A tyrosine on a strand of the DUF302 domain-containing protein from Actinomycetes lies at the centre of the site that this 94-residue minibinder is modelled to occupy. All structures and binding effects described here are computational predictions, not laboratory measurements.

Target sequence: MDVGIGTYTAMGFDEAVEATREALADRGFGILHEIDLTATLKKKIDKDIERVLILGACNPGFAGEAFDVSKEVALMLPCNVVVRESSGGCVIEAQNPALLAQVISGGLQDMADELSAQMRSMMKDLTR

Starting binder: SPFLDALEARVPDLPDKDKSDARLLIQFLRAIMELAEEKGPRASDEELRDLAKGFKATEPFFKDMQAEARQALRAHLERIGAGDRAERMLAIFD

In silico complex, binder last:
């Protein structure tokens, strides 16, 4: 099983980030945190990596329903969506929702399937 | 695309850290080649430049296939009726 659902895009980094924010918002996901991994690793350990931004995406309706099934889902929330530079464009990847059903509870299977379809739809829109 | 099929067949031989990105790039190229084919000669210069950038983006993963990438881009542009723009798009490889 893949850890993420993703795509490559020819967009530049800033454009890819803004397109990702819009695509998440269109699907009811808010962003609860942002981690500039590039800046963090440079500042903390003087390590250089490509531009990498981690967005903590959350749809409150899905999160609430998932928590009703198992409180352990809080360990996997918010779901990270990563934008990073790769090969002259960007890779955009979302945490694979199937992990919720496989790792936490099979009672999350229908929700994981719906979230996966939404992430695949988002990635299709971002394949540009 | 015989070119993209050849690249995909080589993904298992790549370093583990590159396999996922190479697969995503190949999927991207298949998608934008199909869109360009649907538009044919009506594809904009911007759309064709994005296509050419995608072909060039294969270089870090498949350094020994650079000539094949150029040939595949040219053949694709000729096939969709955009061959008159091929030299401008191939200049991106420079």
């Amino acid at each position: 099983m893949d850890v993420g659902i993703g795509t490559y895009t020819a967009m530049g980094f800033d454009e890819a980030v803004e397109a990702t924010r819009e695509a998440l918002a269109d699907r009811g996901f808010g962003i609860l945190h942002e981690i500039d991994l590039t800046a963090t690793l440079k500042k903390k350990i003087d390590k250089d990596i490509e531009r990498v931004l981690i967005l903590g995406a959350c749809n409150p309706g899905f999160a609430g329903e998932a928590f009703d099934v198992s409180k352990e889902v809080a360990l996997m929330l918010p779901c990270n969506v990563v934008v990073r530079e790769s090969s002259g464009g960007c890779v955009i990847e979302a945490q694979n929702p199937a992990l919720l059903a496989q790792v936490i509870s099979g009672g999350l299977q229908d929700m994981a399937d719906e979230l996966s379809a939404q992430m695949r739809s988002m990635m299709k829109d971002l394949t540009r | 695309s015989p070119f993209l099929d050849a690249l995909e067949a080589r993904v298992p031989d790549l370093p583990d850290k590159d396999k996922s990105d190479a697969r995503l790039l190949i999927q991207f190229l298949r998608a934008i080649m199909e869109l360009a084919e649907e538009k044919g000669p009506r594809a904009s210069d911007e759309e064709l430049r994005d296509l050419a950038k995608g072909f060039k983006a294969t270089e870090p993963f498949f350094k020994d296939m650079q000539a094949e990438a150029r040939q595949a881009l040219r053949a694709h542009l000729e096939r969709i009726g955009a061959g008159d723009r091929a030299e401008r798009m191939l200049a991106i490889f420079d």

That tyrosine, target Y8, meets L24, L25 and F28 of the binder's second helix. On the same helix, D21 pairs with target R84, while A57 and F61 of the third helix rest against target S87. Each mutant is compared with the reference, the best design so far, which is initially the starting binder.

## Mutant 1: L24I

Replacing L with I at position 24 makes predicted binding much weaker. The leucine lies across target strand residues G6, T7, Y8 and V91, whereas the mutant cannot be placed reliably. Isoleucine is equally large but branches nearer the backbone, so shape probably matters here.

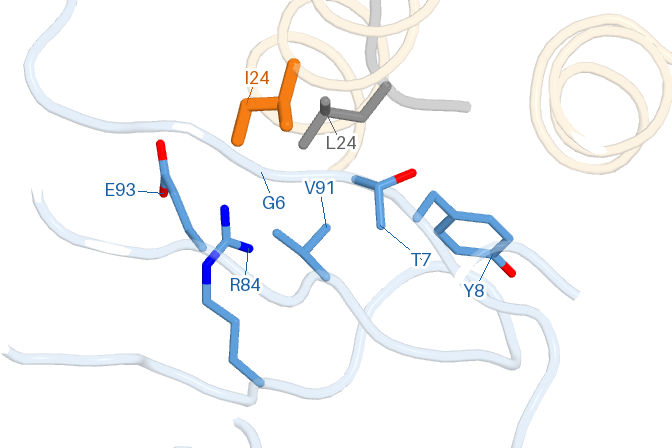
L to I at position 24, with the old side chain gray, the new one orange, and target residues, including G6, T7, Y8 and V91, blue. Throughout, dashed lines are the polar contacts of just the one model drawn; the text follows the consensus of the predictions, so the two can differ.

## Mutant 2: L24Q

With L to Q at position 24, predicted affinity decreases, and no dependable binding geometry emerges. Glutamine's polar amide is presumably a poor substitute for leucine's hydrocarbon tip against target Y8 and V91.

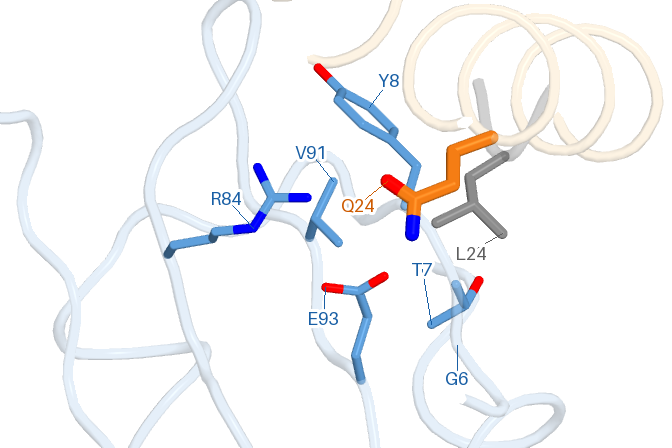
L to Q at position 24, overlaid on the reference pose beside target G6, T7, Y8 and V91.

## Mutant 3: F28K

F to K at position 28 is predicted to weaken binding greatly. The phenylalanine touches target Y8, T9, A10 and R128; with lysine, the binder's placement is uncertain. Losing the broad ring and bringing a positive charge near R128 may both contribute.

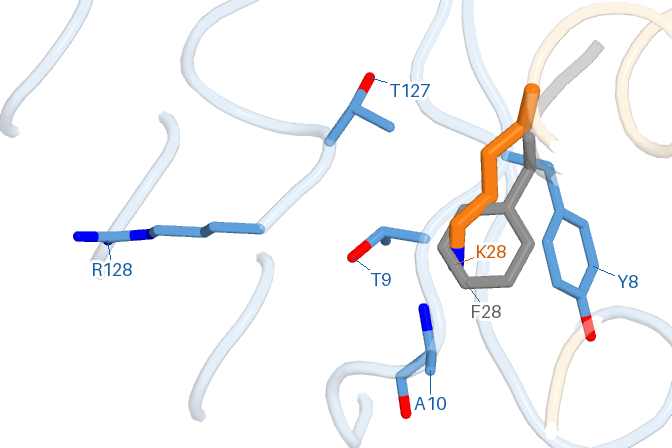
F to K at position 28, beside target Y8, T9, A10 and R128.

## Mutant 4: D21E

The modelled interaction gets weaker with D to E at position 21. Glutamate keeps the salt bridge to target R84 and the hydrogen bond to S86. It also reaches target V91, which binder L24 no longer touches, suggesting that the extra methylene disturbs neighbouring packing.

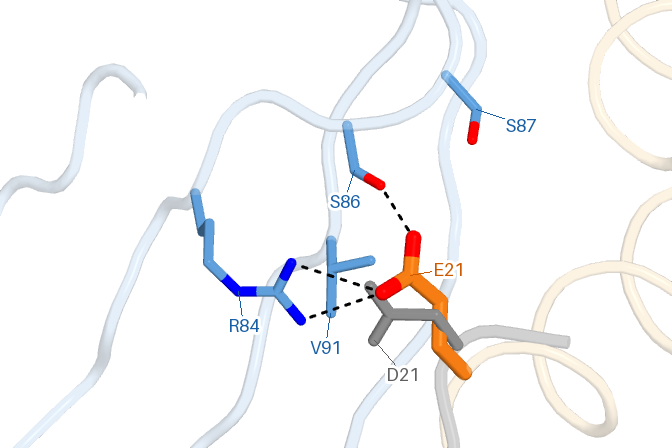
D to E at position 21, with target R84, S86 and V91.

## Mutant 5: L25R

The mutant carrying L to R at position 25 is expected to be a much weaker binder. Leucine leans on target Y8, and a long, charged arginine may fit that spot poorly, although the complex is too uncertain to show how.

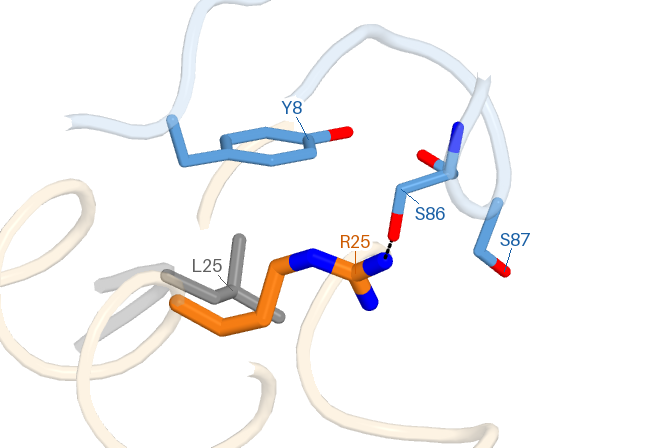
L to R at position 25, near target Y8, S86 and S87.

## Mutant 6: A57Q

Predicted affinity decreases with A to Q at position 57. Alanine sits against the target loop at S87, while the mutant finds no convincing arrangement. There may be too little room for glutamine.

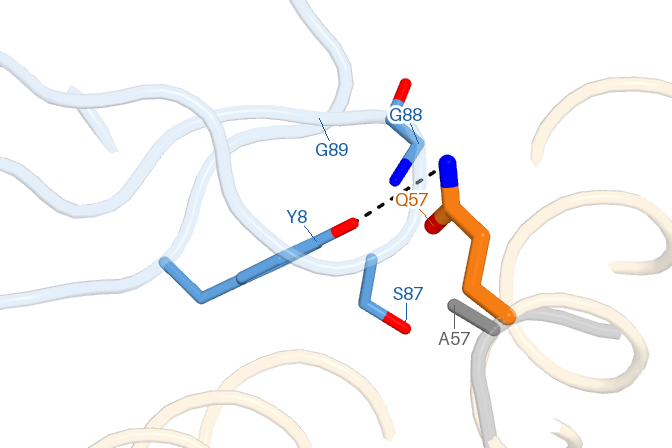
A to Q at position 57, facing target Y8, S87, G88 and G89.

## Mutant 7: F61Q

For F to Q at position 61, predicted binding is weaker. The ring covers target S87 in the reference, and a flexible amide probably offers a poorer packing surface. The mutant's own contacts cannot be assigned with confidence.

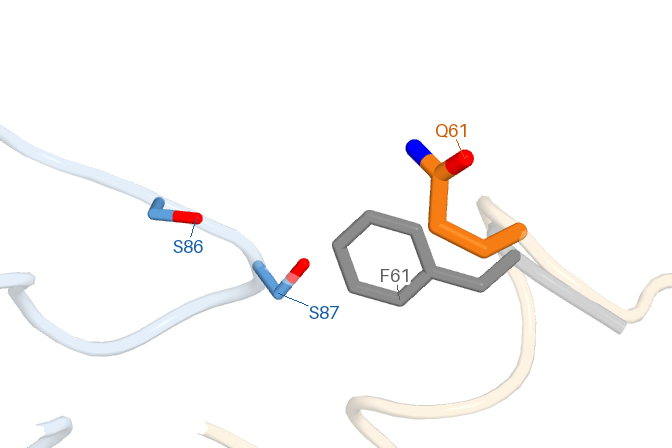
F to Q at position 61, beside target S86 and S87.

## Mutant 8: L25N

L to N at position 25 sharply decreases predicted affinity and leaves the binding mode unresolved. Asparagine resembles leucine in outline but is polar, which suggests that target Y8 favors a nonpolar partner here.

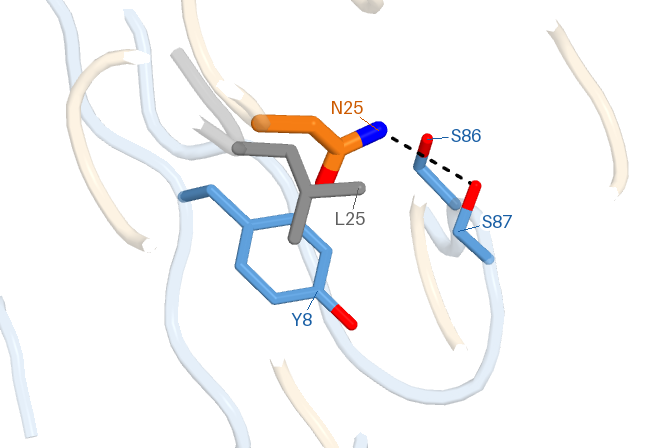
L to N at position 25, with target Y8, S86 and S87.

## Mutant 9: F28H

F to H at position 28 is predicted to weaken binding. Histidine touches target Y8 and T127 and forms a hydrogen bond to the Y8 backbone, but gives up T9, A10 and R128. The new bond apparently does not repay the lost packing.

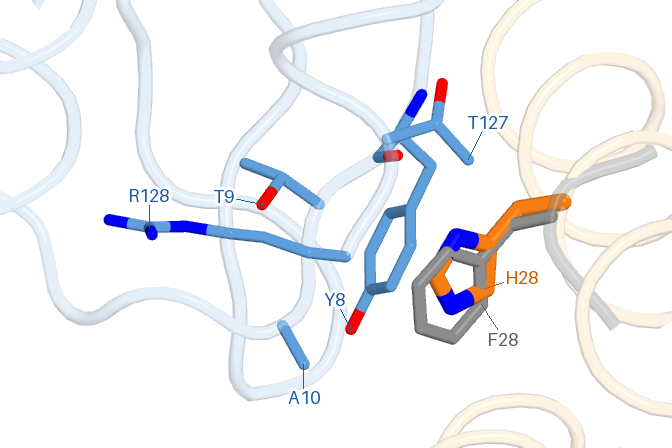
F to H at position 28, among target Y8, T9, A10, T127 and R128.

## Mutant 10: L25K

With L to K at position 25, the modelled interaction gets weaker. Lysine still meets target Y8 and adds hydrogen bonds to S86 and S87. However, binder D21 loses its bond to S86 and sits near the like-charged target E93, binder L24 leaves V91, and binder A57 trades S87 for Y8. These shifts plausibly outweigh the gains.

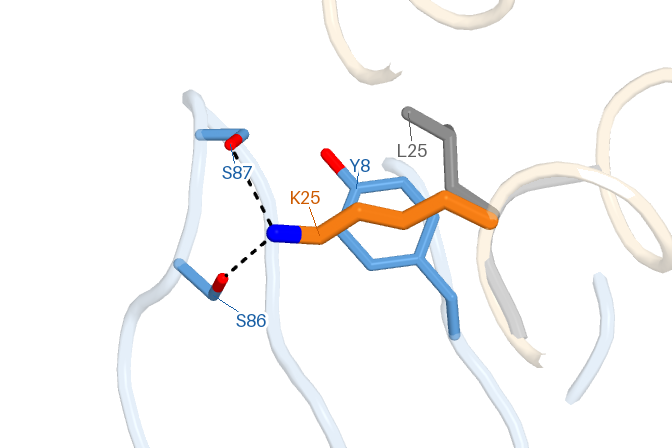
L to K at position 25, near target Y8, S86 and S87.

## Mutant 11: A31T

With A to T at position 31, predicted affinity increases. Alanine, on the second helix, only grazes target T127. The larger threonine settles against it, probably filling space at the interface edge. This mutant becomes the reference.

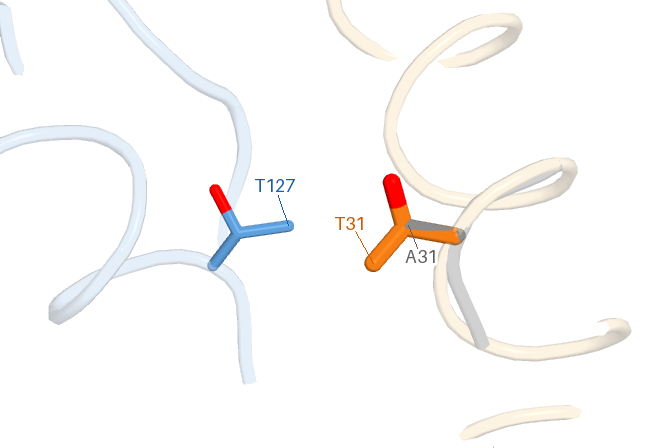
A to T at position 31, opposite target T127.

## Mutant 12: F28D

Predicted binding is far weaker after F to D at position 28. The ring now spans target Y8, T9, T127 and R128 in the reference, while aspartate yields no trustworthy complex. Even with R128 nearby, a negative charge seems unable to replace that packing.

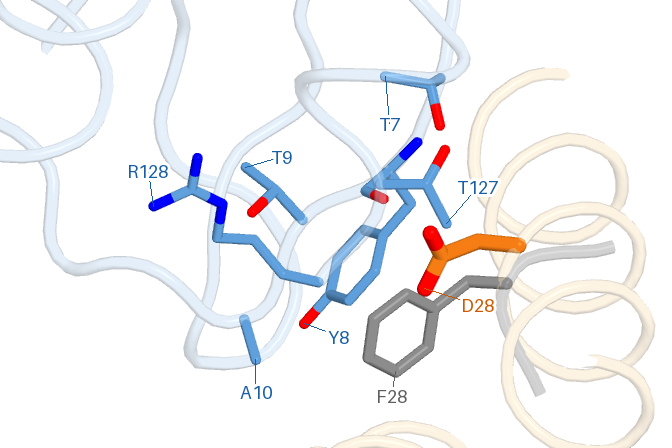
F to D at position 28, with target Y8, T9, T127 and R128.

## Mutant 13: D21I

D to I at position 21 is expected to give a much weaker binder, and its position on the target is unclear. Isoleucine can form neither aspartate's salt bridge to target R84 nor its hydrogen bond to S86, which likely explains the loss.

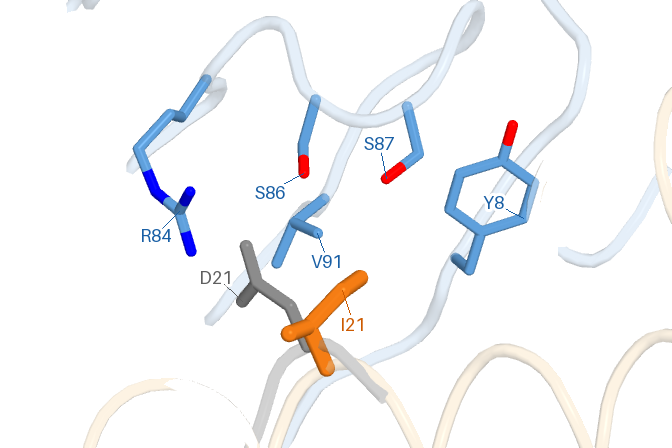
D to I at position 21, beside target R84, S86 and V91.

## Mutant 14: F28H with T31

F to H at position 28, now alongside binder T31, makes the modelled interaction much weaker. Histidine again bonds to the target Y8 backbone and touches Y8 and T127, but loses T9 and R128. Binder D50 also parts from target A10. The contacts do not clearly explain why the penalty is larger this time.

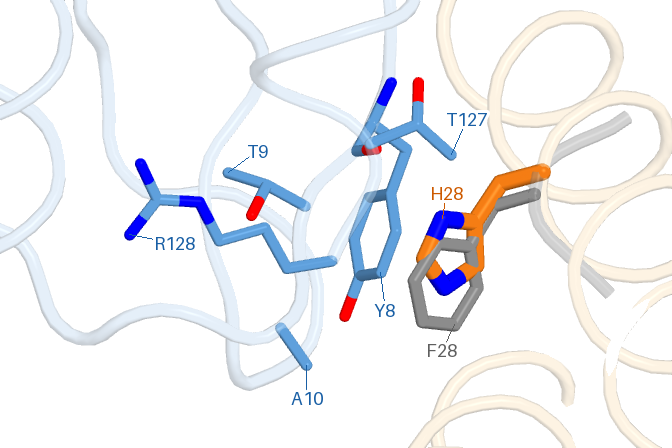
F to H at position 28, near target Y8, T9, A10, T127 and R128.

## Mutant 15: D50S

D to S at position 50 is predicted to strengthen binding. Aspartate, on the third helix, rests on target A10, whereas serine merely brushes A10 and R128. Contacts alone do not explain the gain, though removing a charge beside a nonpolar methyl group may help. S50 joins T31 in the reference.

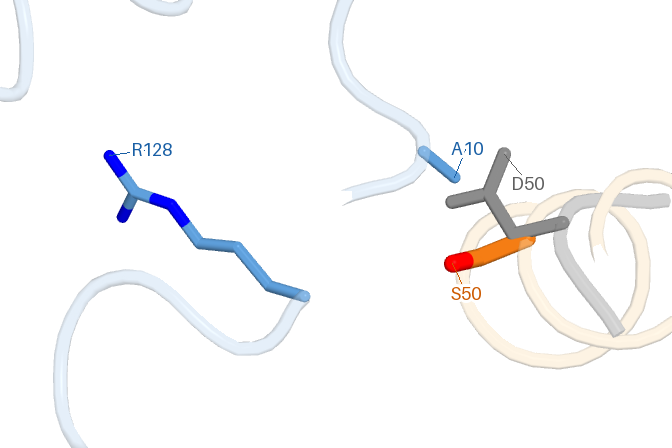
D to S at position 50, with target A10 and R128.

## Mutant 16: L35R

Predicted binding is stronger with L to R at position 35. Leucine, on the second helix, makes no consistent contact with the target. Arginine forms hydrogen bonds to the backbone of target K124 and T127, probably because its long side chain reaches carbonyls left exposed where a helix ends. The replacement is kept.

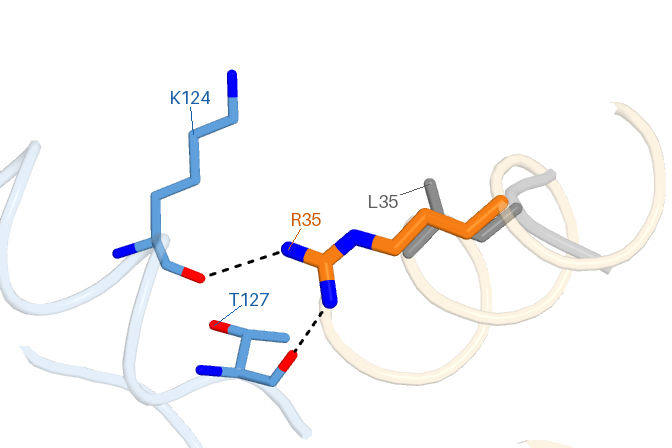
L to R at position 35, beside target K124 and T127.

## What the target asks of a binder

The best design combines A to T at position 31, D to S at position 50 and L to R at position 35. Its interface is modelled with confidence, and its predicted binding is much stronger than that of the starting binder.

Final binder: SPFLDALEARVPDLPDKDKSDARLLIQFLRTIMERAEEKGPRASDEELRSLAKGFKATEPFFKDMQAEARQALRAHLERIGAGDRAERMLAIFD

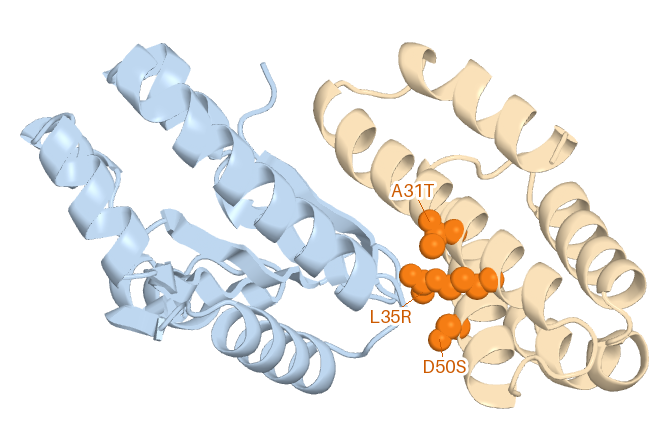
The final complex, with the target pale blue, the binder pale orange, and side chains that differ from the start as orange spheres.

The predictions favor a nonpolar core on the target strand bearing Y8, built from leucines at binder positions 24 and 25 and phenylalanine at 28. Beside it, they favor a short acidic aspartate at 21 for target R84 and S86, with a small alanine at 57 and an aromatic ring at 61 against target S87. At the edge, they prefer threonine at 31 to pack against target T127, arginine at 35 to reach the target backbone, and a small, neutral serine at 50.

They argue against polar or charged replacements in the core, even those that add hydrogen bonds, and against isoleucine at 21 or glutamine at 57 or 61. Seemingly conservative replacements also need care, since both isoleucine at 24 and glutamate at 21 lower predicted affinity.